# Editing an antibody Fv against a CopY family regulator

The target was a CopY family transcriptional regulator from an unclassified Streptomyces.

Target sequence: MADRTTGGAGHSRRRGRGALEAEMLGALRQASTPATVGWVQERLGGDLAYTTVMTILTRLHAKGAVVRERVGQSFQWTLISRGAP

Starting Fv, numbered sequentially along each chain: VH: EVQLQESGPSLVKPSQTLSLTCSVTGDSITNDFWSWIRKFPGNKLEYMGYITLDGDTVYHPSLKSRISITRDTSKNQHYLQLSSVTTEDTATYYCANFIGEYWGEGTLVTVSA VL: DIVLTQSPATLSVTPGDSVSLSCRASQSDDIDIHWYQQKSHESPRLLIKYDSQLASGIPSRFSGSGSGTDFTLSINSVETEDFGMYFCQQDYYDSITFGGGTKLEIK

Predicted starting complex, target first:
């Protein structure tokens, strides 16, 4: 009979500077296509506001870590690829 | 070069709505977030809110019941409306892009009976 | 909300002095600090973004440093054009607030 008790699960801890950005970059690395803000939001557990995710992605773009492309009235986001053939 | 210019009335009566326009040249407003900031007498700055790439808005909690930020992408303008003003809303109003690389010249708005 | 406390409120110096302006945040997690200068009758001017990155066109005598809750704007050899107000601004998620400012004035 498996014991399902795990300590610390299920609460949102405040992340150190850069940890949230690293989580977003990790999510984008797992995306098979350019990602929307909503897709990233869901991948991070959905407890961040849509506008918060958009704001952080915009920060990452300003830092040169991601690119964005307008598709219709919104943007889709991808990592900047290093060492691509 | 990106340039911003605020326009609107310099005098507004209490209980009226303050309406300001920010005209942007040199880039499309759909390529950045655009903000309204005000400076009170005494050199205190307040970040009032911003409009995102998708046209969604984020407002300072103390202003949320009275503030509206909108845009018109065809005119490359964004707008501030602040309703039910009092003399405590007397300030210099600035528009800027999100991280403050570009600022308008600012416009003093006096709220006085 | 994150509160930014700037100190000192006023700093009186002679041109040529090197100075440090303090900005302390009430919370430390995932916060970026930007620094602005505002001279009389001018709009704010971005000096430092993301804690330590010098903004375009800003002289190298300005620098930013810090981590956690304590952030510093340094001016090496203050020039006469540097007098005015200095503000820090935080960017935490979608919460954006300014510090109360430090006035840099001639002694």
């Amino acid at each position: 009979m498996a014991d399902r008790t795990t300590g610390g699960a299920g609460h949102s801890r405040r992340r150190g500077r850069g940890a949230l950005e690293a989580e977003m970059l990790g999510a984008l690395r797992q995306a098979s296509t350019p990602a929307t803000v909503g897709w990233v939001q869901e991948r991070l557990g959905g407890d961040l506001a849509y506008t918060t995710v958009m704001t952080i992605l915009t920060r990452l773009h300003a830092k040169g870590a991601v690119v964005r492309e307008r598709v219709g009235q919104s943007f889709q986001w991808t990592l900047i690829s290093r060492g691509a053939p | 070069e990106v340039q911003l210019q605020e326009s609107g009335p310099s005098l507004v009566k209490p209980s009226q709505t303050l309406s300001l326009t920010c005209s942007v040249t040199g880039d499309s407003i759909t390529n950045d977030f655009w903000s309204w900031i005000r400076k009170f007498p005494g050199n205190k700055l307040e970040y009032m809110g911003y409009i995102t790439l998708d046209g969604d808005t984020v407002y300072h909690p103390s202003l949320k019941s009275r503030i509206s930020i909108t845009r018109d992408t065809s005119k490359n303008q964004h707008y501030l409306q602040l309703s039910s003003v009092t003399t405590e809303d007397t300030a210099t109003y600035y528009c800027a892009n999100f991280i403050g690389e570009y600022w308008g010249e600012g416009t003093l708005v006096t709220v006085s009976a | 909300d994150i509160v930014l406390t700037q100190s000192p409120a006023t700093l009186s110096v002679t041109p040529g002095d090197s100075v440090s302006l303090s900005c302390r945040a009430s919370q430390s997690d995932d916060i970026d600090i930007h620094w602005y200068q505002q001279k009389s009758h001018e709009s704010p001017r971005l000096l430092i973004k993301y804690d330590s990155q010098l903004a375009s066109g800003i002289p190298s005598r300005f620098s930013g440093s810090g981590s956690g809750t304590d952030f510093t704007l340094s001016i090496n050899s203050v020039e006469t054009e540097d007098f005015g107000m200095y503000f820090c601004q935080q960017d935490y998620y979608d919460s954006i607030t300014f510090g109360g400012g430090t006035k840099l004035e001639i002694k």

All structures and binding outcomes here were predicted by computation, and none was measured.

Round 1. The edit was heavy-chain D54G, in CDR-H2, where the aspartate hydrogen-bonded to target Y50 and lay against M54 and S74. The variant was a far poorer predicted binder than the starting design, which remained the baseline. No reliable binding geometry emerged, so its contacts could not be read. Glycine may have removed useful side-chain contact, loosened the loop, or both.

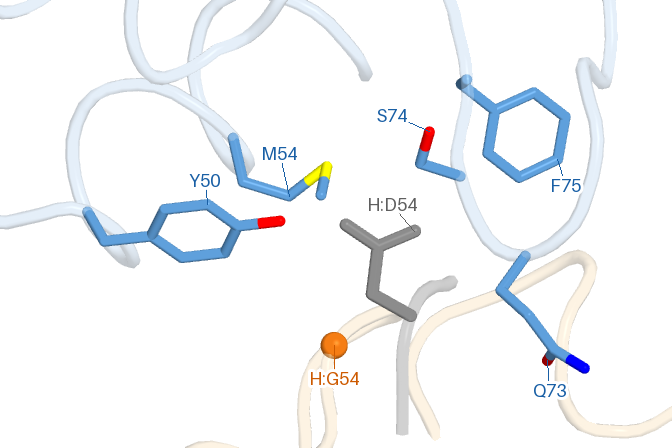
Heavy-chain D54G, with the old side chain gray, the new residue orange, and target Y50, M54 and S74 blue. Here and below, any dashes link polar atoms that lie close in one sampled model; the text counts only contacts that most of the models share.

Round 2. Light-chain Y92S replaced a CDR-L3 tyrosine that rested against target R14. Predicted binding was essentially unchanged, and the baseline stayed. The serine's backbone hydrogen-bonded to target R59, and light-chain D32 gained contact with target R17. The ring seemed dispensable, or else these contacts made up for it.

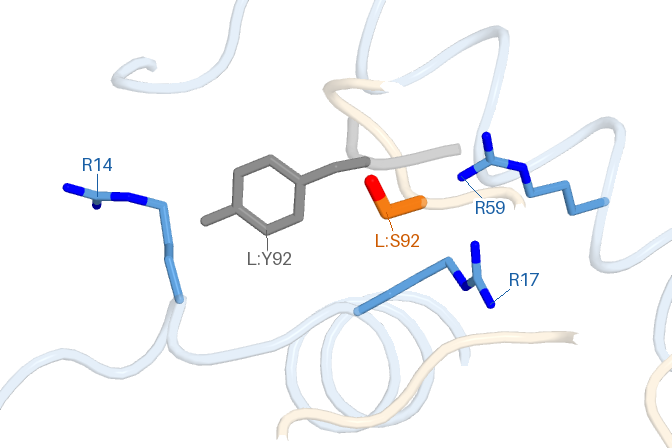
Light-chain Y92S with target R14, R17 and R59.

Round 3. Light-chain D29E, in CDR-L1, was combined with light-chain Y92S. Both original residues touched target R14, the aspartate through a salt bridge. The pair was neither a better nor a poorer predicted binder and was not kept. E29 had no stable target contact, S92 again bonded through its backbone to target R59, and heavy-chain N31 gained a hydrogen bond to target R70. The R14 salt bridge appeared to matter little.

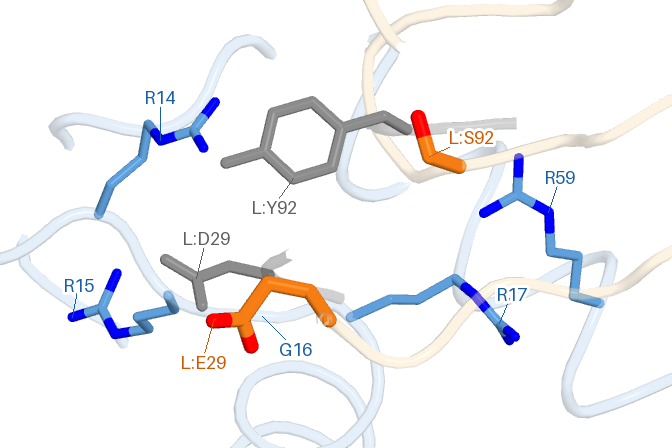
Light-chain D29E and Y92S with target R14, R17 and R59.

Round 4. Light-chain D29Y exchanged the aspartate paired with target R14 for an aromatic residue. This left predicted binding level with the baseline, which was retained. The tyrosine lay against R14 without a salt bridge, and heavy-chain V58 lost contact with target T51. Again, the charge pair looked optional.

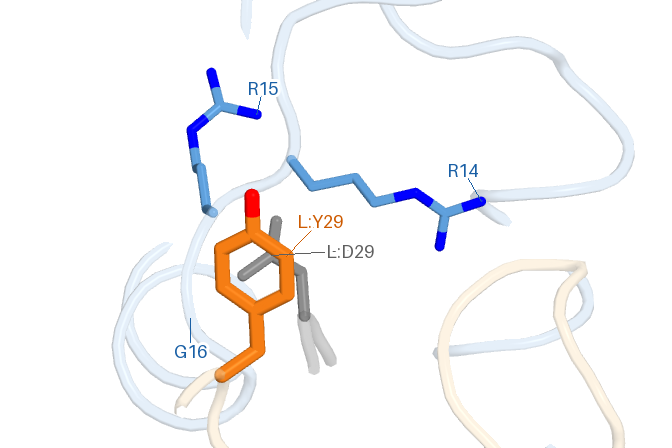
Light-chain D29Y with target R14, R15 and G16.

Round 5. Heavy-chain N31L altered a CDR-H1 asparagine whose backbone hydrogen-bonded to target R68. The result was a poorer predicted binder and was dropped. The complex could not be modelled with confidence. Leucine could in principle make the same backbone bond, so the cost may have come from placing a nonpolar side chain near target R68 and R70.

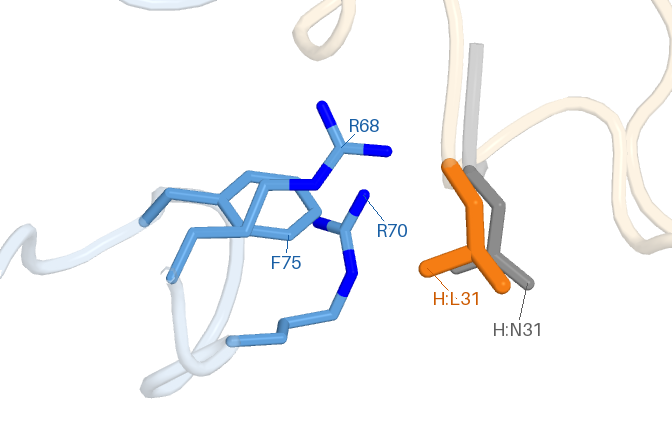
Heavy-chain N31L with target R68, R70 and F75.

Round 6. Light-chain D91E and Y93L were made together in CDR-L3. D91 only grazed target R59, while Y93 lay against target L20, L48 and T52. The variant about matched the baseline as a predicted binder and was set aside. E91 formed a salt bridge with R59, and L93 made a backbone hydrogen bond to it but lost the tyrosine's packing. Heavy-chain N31 gained a bond to target R70, and heavy-chain V58 lost target T51. Gains and losses may have cancelled.

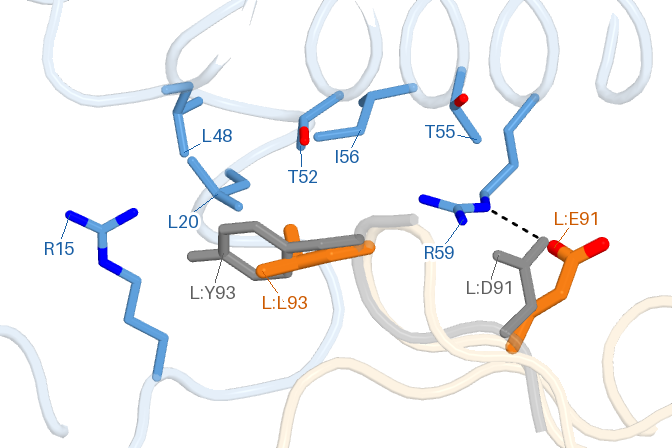
Light-chain D91E and Y93L with target L20, L48, T52 and R59.

Round 7. Heavy-chain L53F enlarged a CDR-H2 leucine that sat against target M54, R68, F75 and W77. It gave a better predicted binder, which became the baseline. The phenylalanine contacted M54, F75 and W77, and its broad ring probably suited this methionine and aromatic patch better. Elsewhere, heavy-chain N31 gained a hydrogen bond to target R70, light-chain D32 met target R17, and heavy-chain V58 lost target T51.

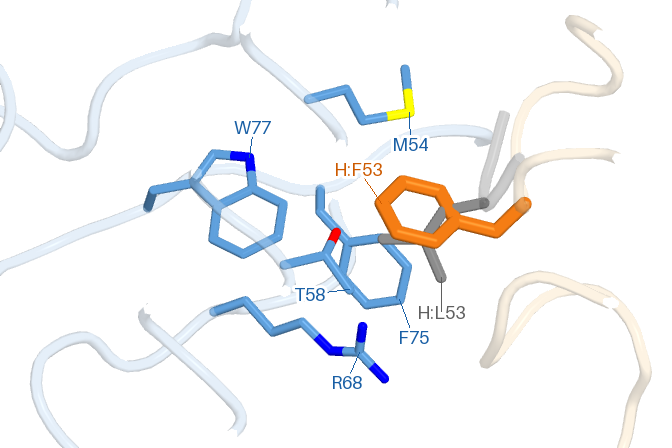
Heavy-chain L53F with target M54, R68, F75 and W77.

Round 8. Heavy-chain D56R, in CDR-H2, was paired with light-chain D91E. D56 touched target T51, and in this baseline D91 already formed a salt bridge with target R59. A better predicted binder resulted, and both edits were carried forward. R56 lay against target Y50, while E91 kept the packing and salt bridge with R59. Arginine often interacts well with aromatic rings, a plausible source of the gain, but neither edit was tested alone.

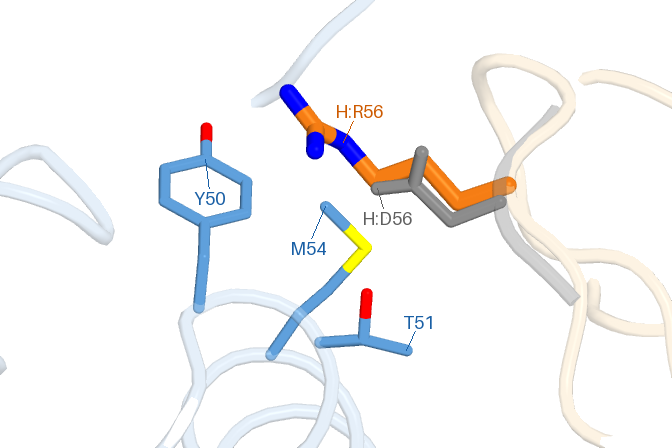
Heavy-chain D56R with target Y50, T51 and M54.

Round 9. Light-chain D32W replaced a CDR-L1 aspartate that formed salt bridges with target R17 and K63 but sat near the like-charged target E21. The variant was a poorer predicted binder, so D32 stayed. The tryptophan lay against R17 and E21, light-chain D30 bonded to the backbone of target G18, and light-chain Y50 reached target R59. These additions apparently did not repay the lost salt bridges.

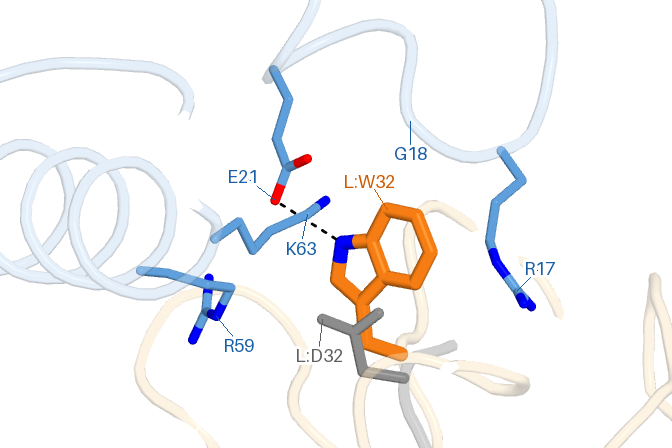
Light-chain D32W with target R17, E21 and K63.

Round 10. Heavy-chain Y50Q and D54E both fell in CDR-H2. The tyrosine hydrogen-bonded to target T55, while the aspartate by now only brushed target M54, Q73 and S74. Predicted binding hardly moved, and neither edit was kept. Q50 scarcely reached T55, whereas E54 hydrogen-bonded to target Y50 and S74 and pressed against M54. The longer acid may have compensated for the lost tyrosine bond.

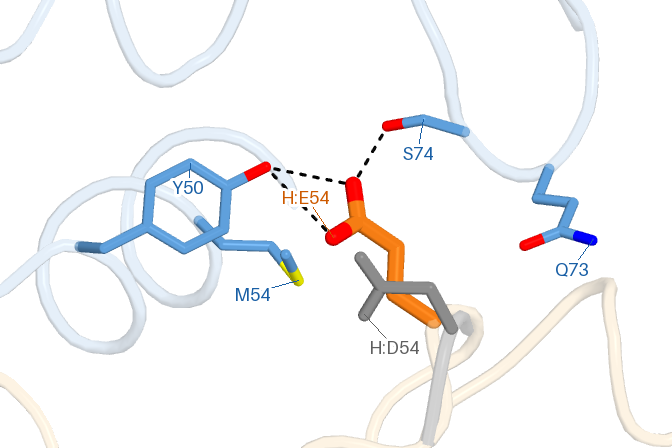
Heavy-chain D54E with target Y50, M54 and S74.

Round 11. Heavy-chain I99E changed a CDR-H3 isoleucine that had only marginal contact with target A62. The new design was a better predicted binder and took over as the baseline. The glutamate made fuller contact with A62. Its charge may also have suited a helix bearing target R59 and K63, although no salt bridge appeared.

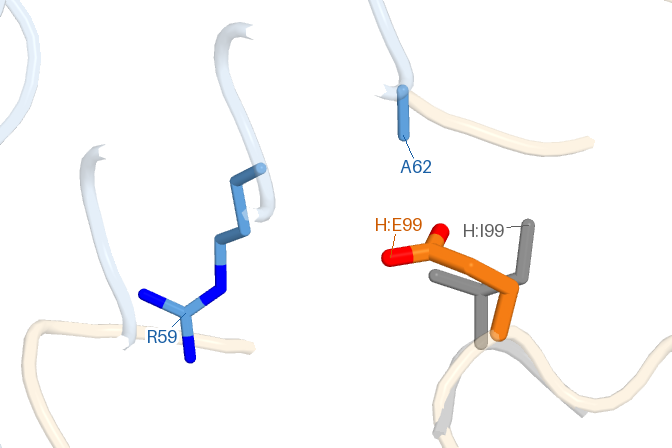
Heavy-chain I99E with target R59 and A62.

Round 12. The edits were light-chain D32N and Y93L. D32 formed a salt bridge with target K63. Y93 lay against target R14, L20, L48 and T52, hydrogen-bonded to the R15 backbone, and bonded through its own backbone to R59. Together the edits made a poorer predicted binder and were discarded. N32 hydrogen-bonded to target R17 and K63, while L93 kept only glancing contacts. The lost charge, the lost ring or both could have been responsible.

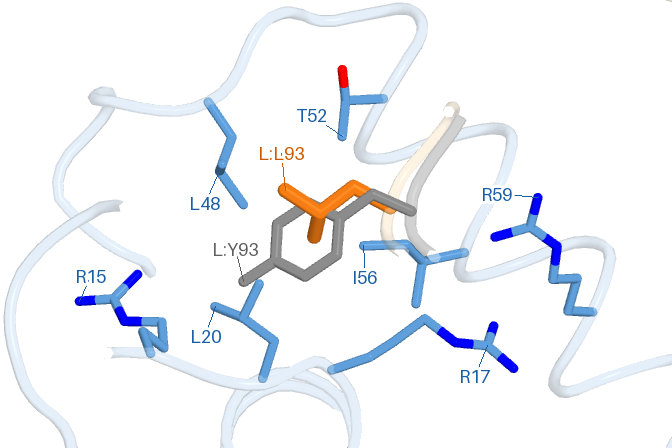
Light-chain Y93L with target L20, L48, T52 and R59.

Round 13. Light-chain D32W was combined with light-chain D94Q, in CDR-L3. D32 paired with target K63, and D94 hydrogen-bonded to target T52. This was a poorer predicted binder than the baseline, which stood. W32 rested on target R17, and Q94 bonded to target T51 and T52. Heavy-chain F98 and E99 gained contact with target R59, including a salt bridge from E99, while light-chain Y93 lost its L48 contact and R59 bond. Given round 9, the tryptophan was the likelier cause.

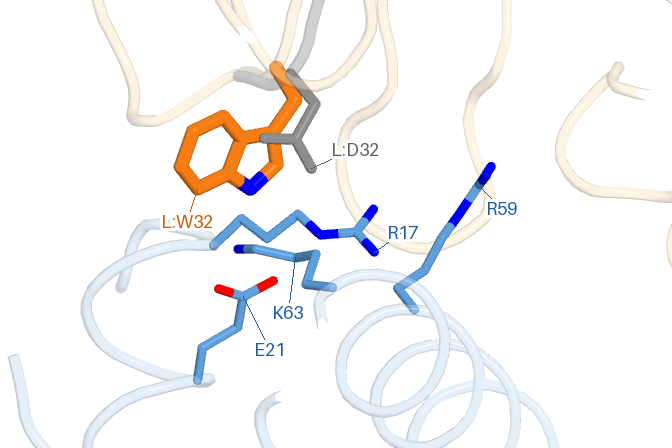
Light-chain D32W with target R17, E21, R59 and K63.

Round 14. Light-chain I31E and Y92D added acids to CDR-L1 and CDR-L3. I31 just reached target R17, and Y92 hydrogen-bonded to the backbone of target R15. As a predicted binder the variant was about equal to the baseline and was not adopted. E31 remained at the fringe of R17, and the D92 backbone bonded to target R59. Heavy-chain F98 also met R59, while light-chain Y93 lost target L48 and light-chain D94 lost its bond to target T52. Neither new acid formed a salt bridge, which may explain the lack of gain.

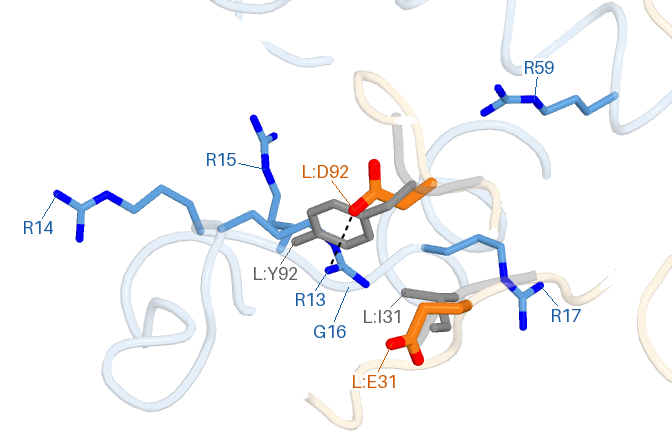
Light-chain I31E and Y92D with target R15, R17 and R59.

Round 15. Heavy-chain F53Y was made along with the heavy-chain reversion E99I. F53 sat against target M54, F75 and W77, and E99 against target A62. No clear change in predicted binding followed, so F53 and E99 stayed. Y53 held the same partners, while I99 again only grazed A62. The patch seemed to accept tyrosine, but the contacts did not explain why undoing round 11 carried no evident cost.

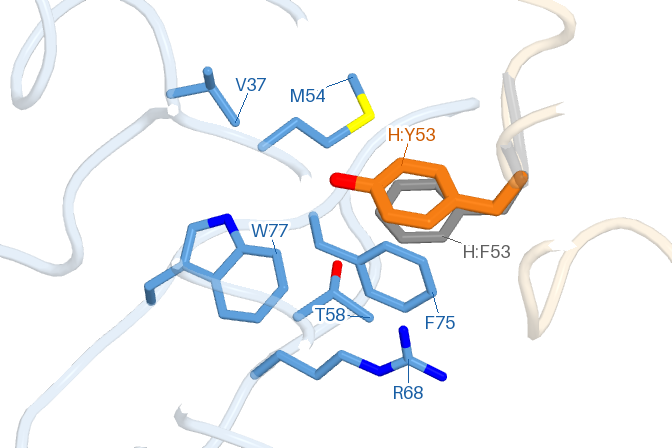
Heavy-chain F53Y with target M54, F75 and W77.

Round 16. Light-chain Q53R, in CDR-L2, was paired with light-chain D94T. Q53 had no consistent target contact, and D94 hydrogen-bonded to target T52. The pair yielded a better predicted binder, and both edits were kept. R53 lay along target K63 and hydrogen-bonded to its backbone, while T94 packed against T52 in place of the earlier bond. Arginine's longer reach or threonine's compact fit could have helped, but their effects were not separated.

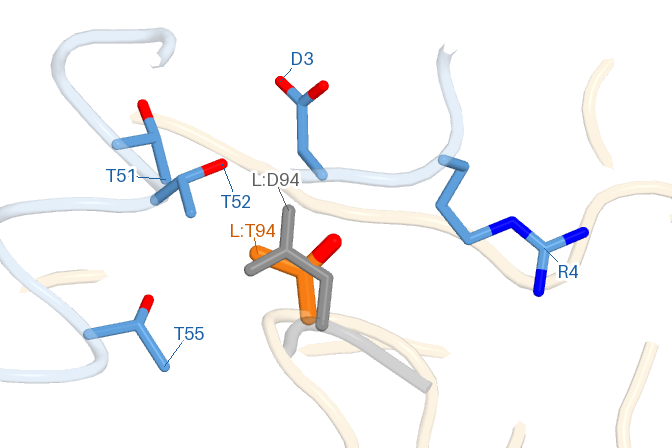
Light-chain D94T with target T51, T52 and T55.

The design from round 16 was the best overall, a far better predicted binder than the start, with a confidently modelled interface. It carried heavy-chain L53F, D56R and I99E and light-chain Q53R, D91E and D94T.

Final Fv: VH: EVQLQESGPSLVKPSQTLSLTCSVTGDSITNDFWSWIRKFPGNKLEYMGYITFDGRTVYHPSLKSRISITRDTSKNQHYLQLSSVTTEDTATYYCANFEGEYWGEGTLVTVSA VL: DIVLTQSPATLSVTPGDSVSLSCRASQSDDIDIHWYQQKSHESPRLLIKYDSRLASGIPSRFSGSGSGTDFTLSINSVETEDFGMYFCQQEYYTSITFGGGTKLEIK

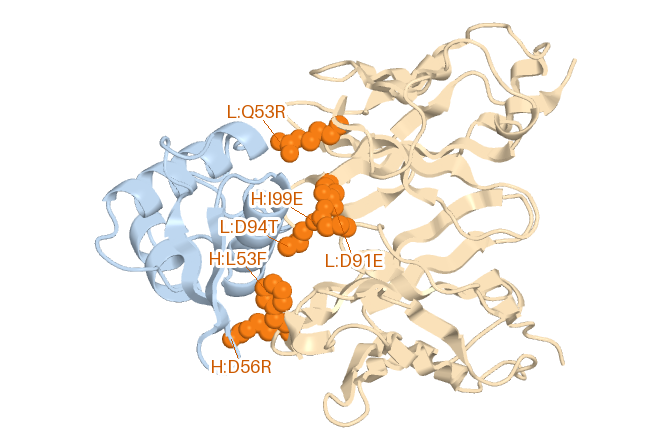
The final complex, with the target pale blue, the binder pale orange and side chains that differ from the start as orange spheres.

On the heavy chain, the predictions favored an aromatic ring at position 53, against target M54, F75 and W77, and glutamate at 99, beside target A62. Each improved predicted binding as a single edit. Polar N31 hydrogen-bonded to target R68 and R70, while heavy-chain F33, Y50 and F98 met the helix around target T55.

On the light chain, the predictions favored acids placed to form salt bridges: position 32 with target R17 and K63, and position 91 with target R59. Tyrosine at 93 supplied packing on target L20 and T52 that leucine did not. Light-chain E91, R53 and T94, like heavy-chain R56 against target Y50, were favored only as members of paired edits.

The predictions argued against glycine at heavy-chain 54, leucine at heavy-chain 31, tryptophan at light-chain 32, and light-chain D32N combined with Y93L. Edits at light-chain 29, 31 and 92, near target R14 to R17, made little predicted difference, so simply adding negative charge near those arginines was not enough.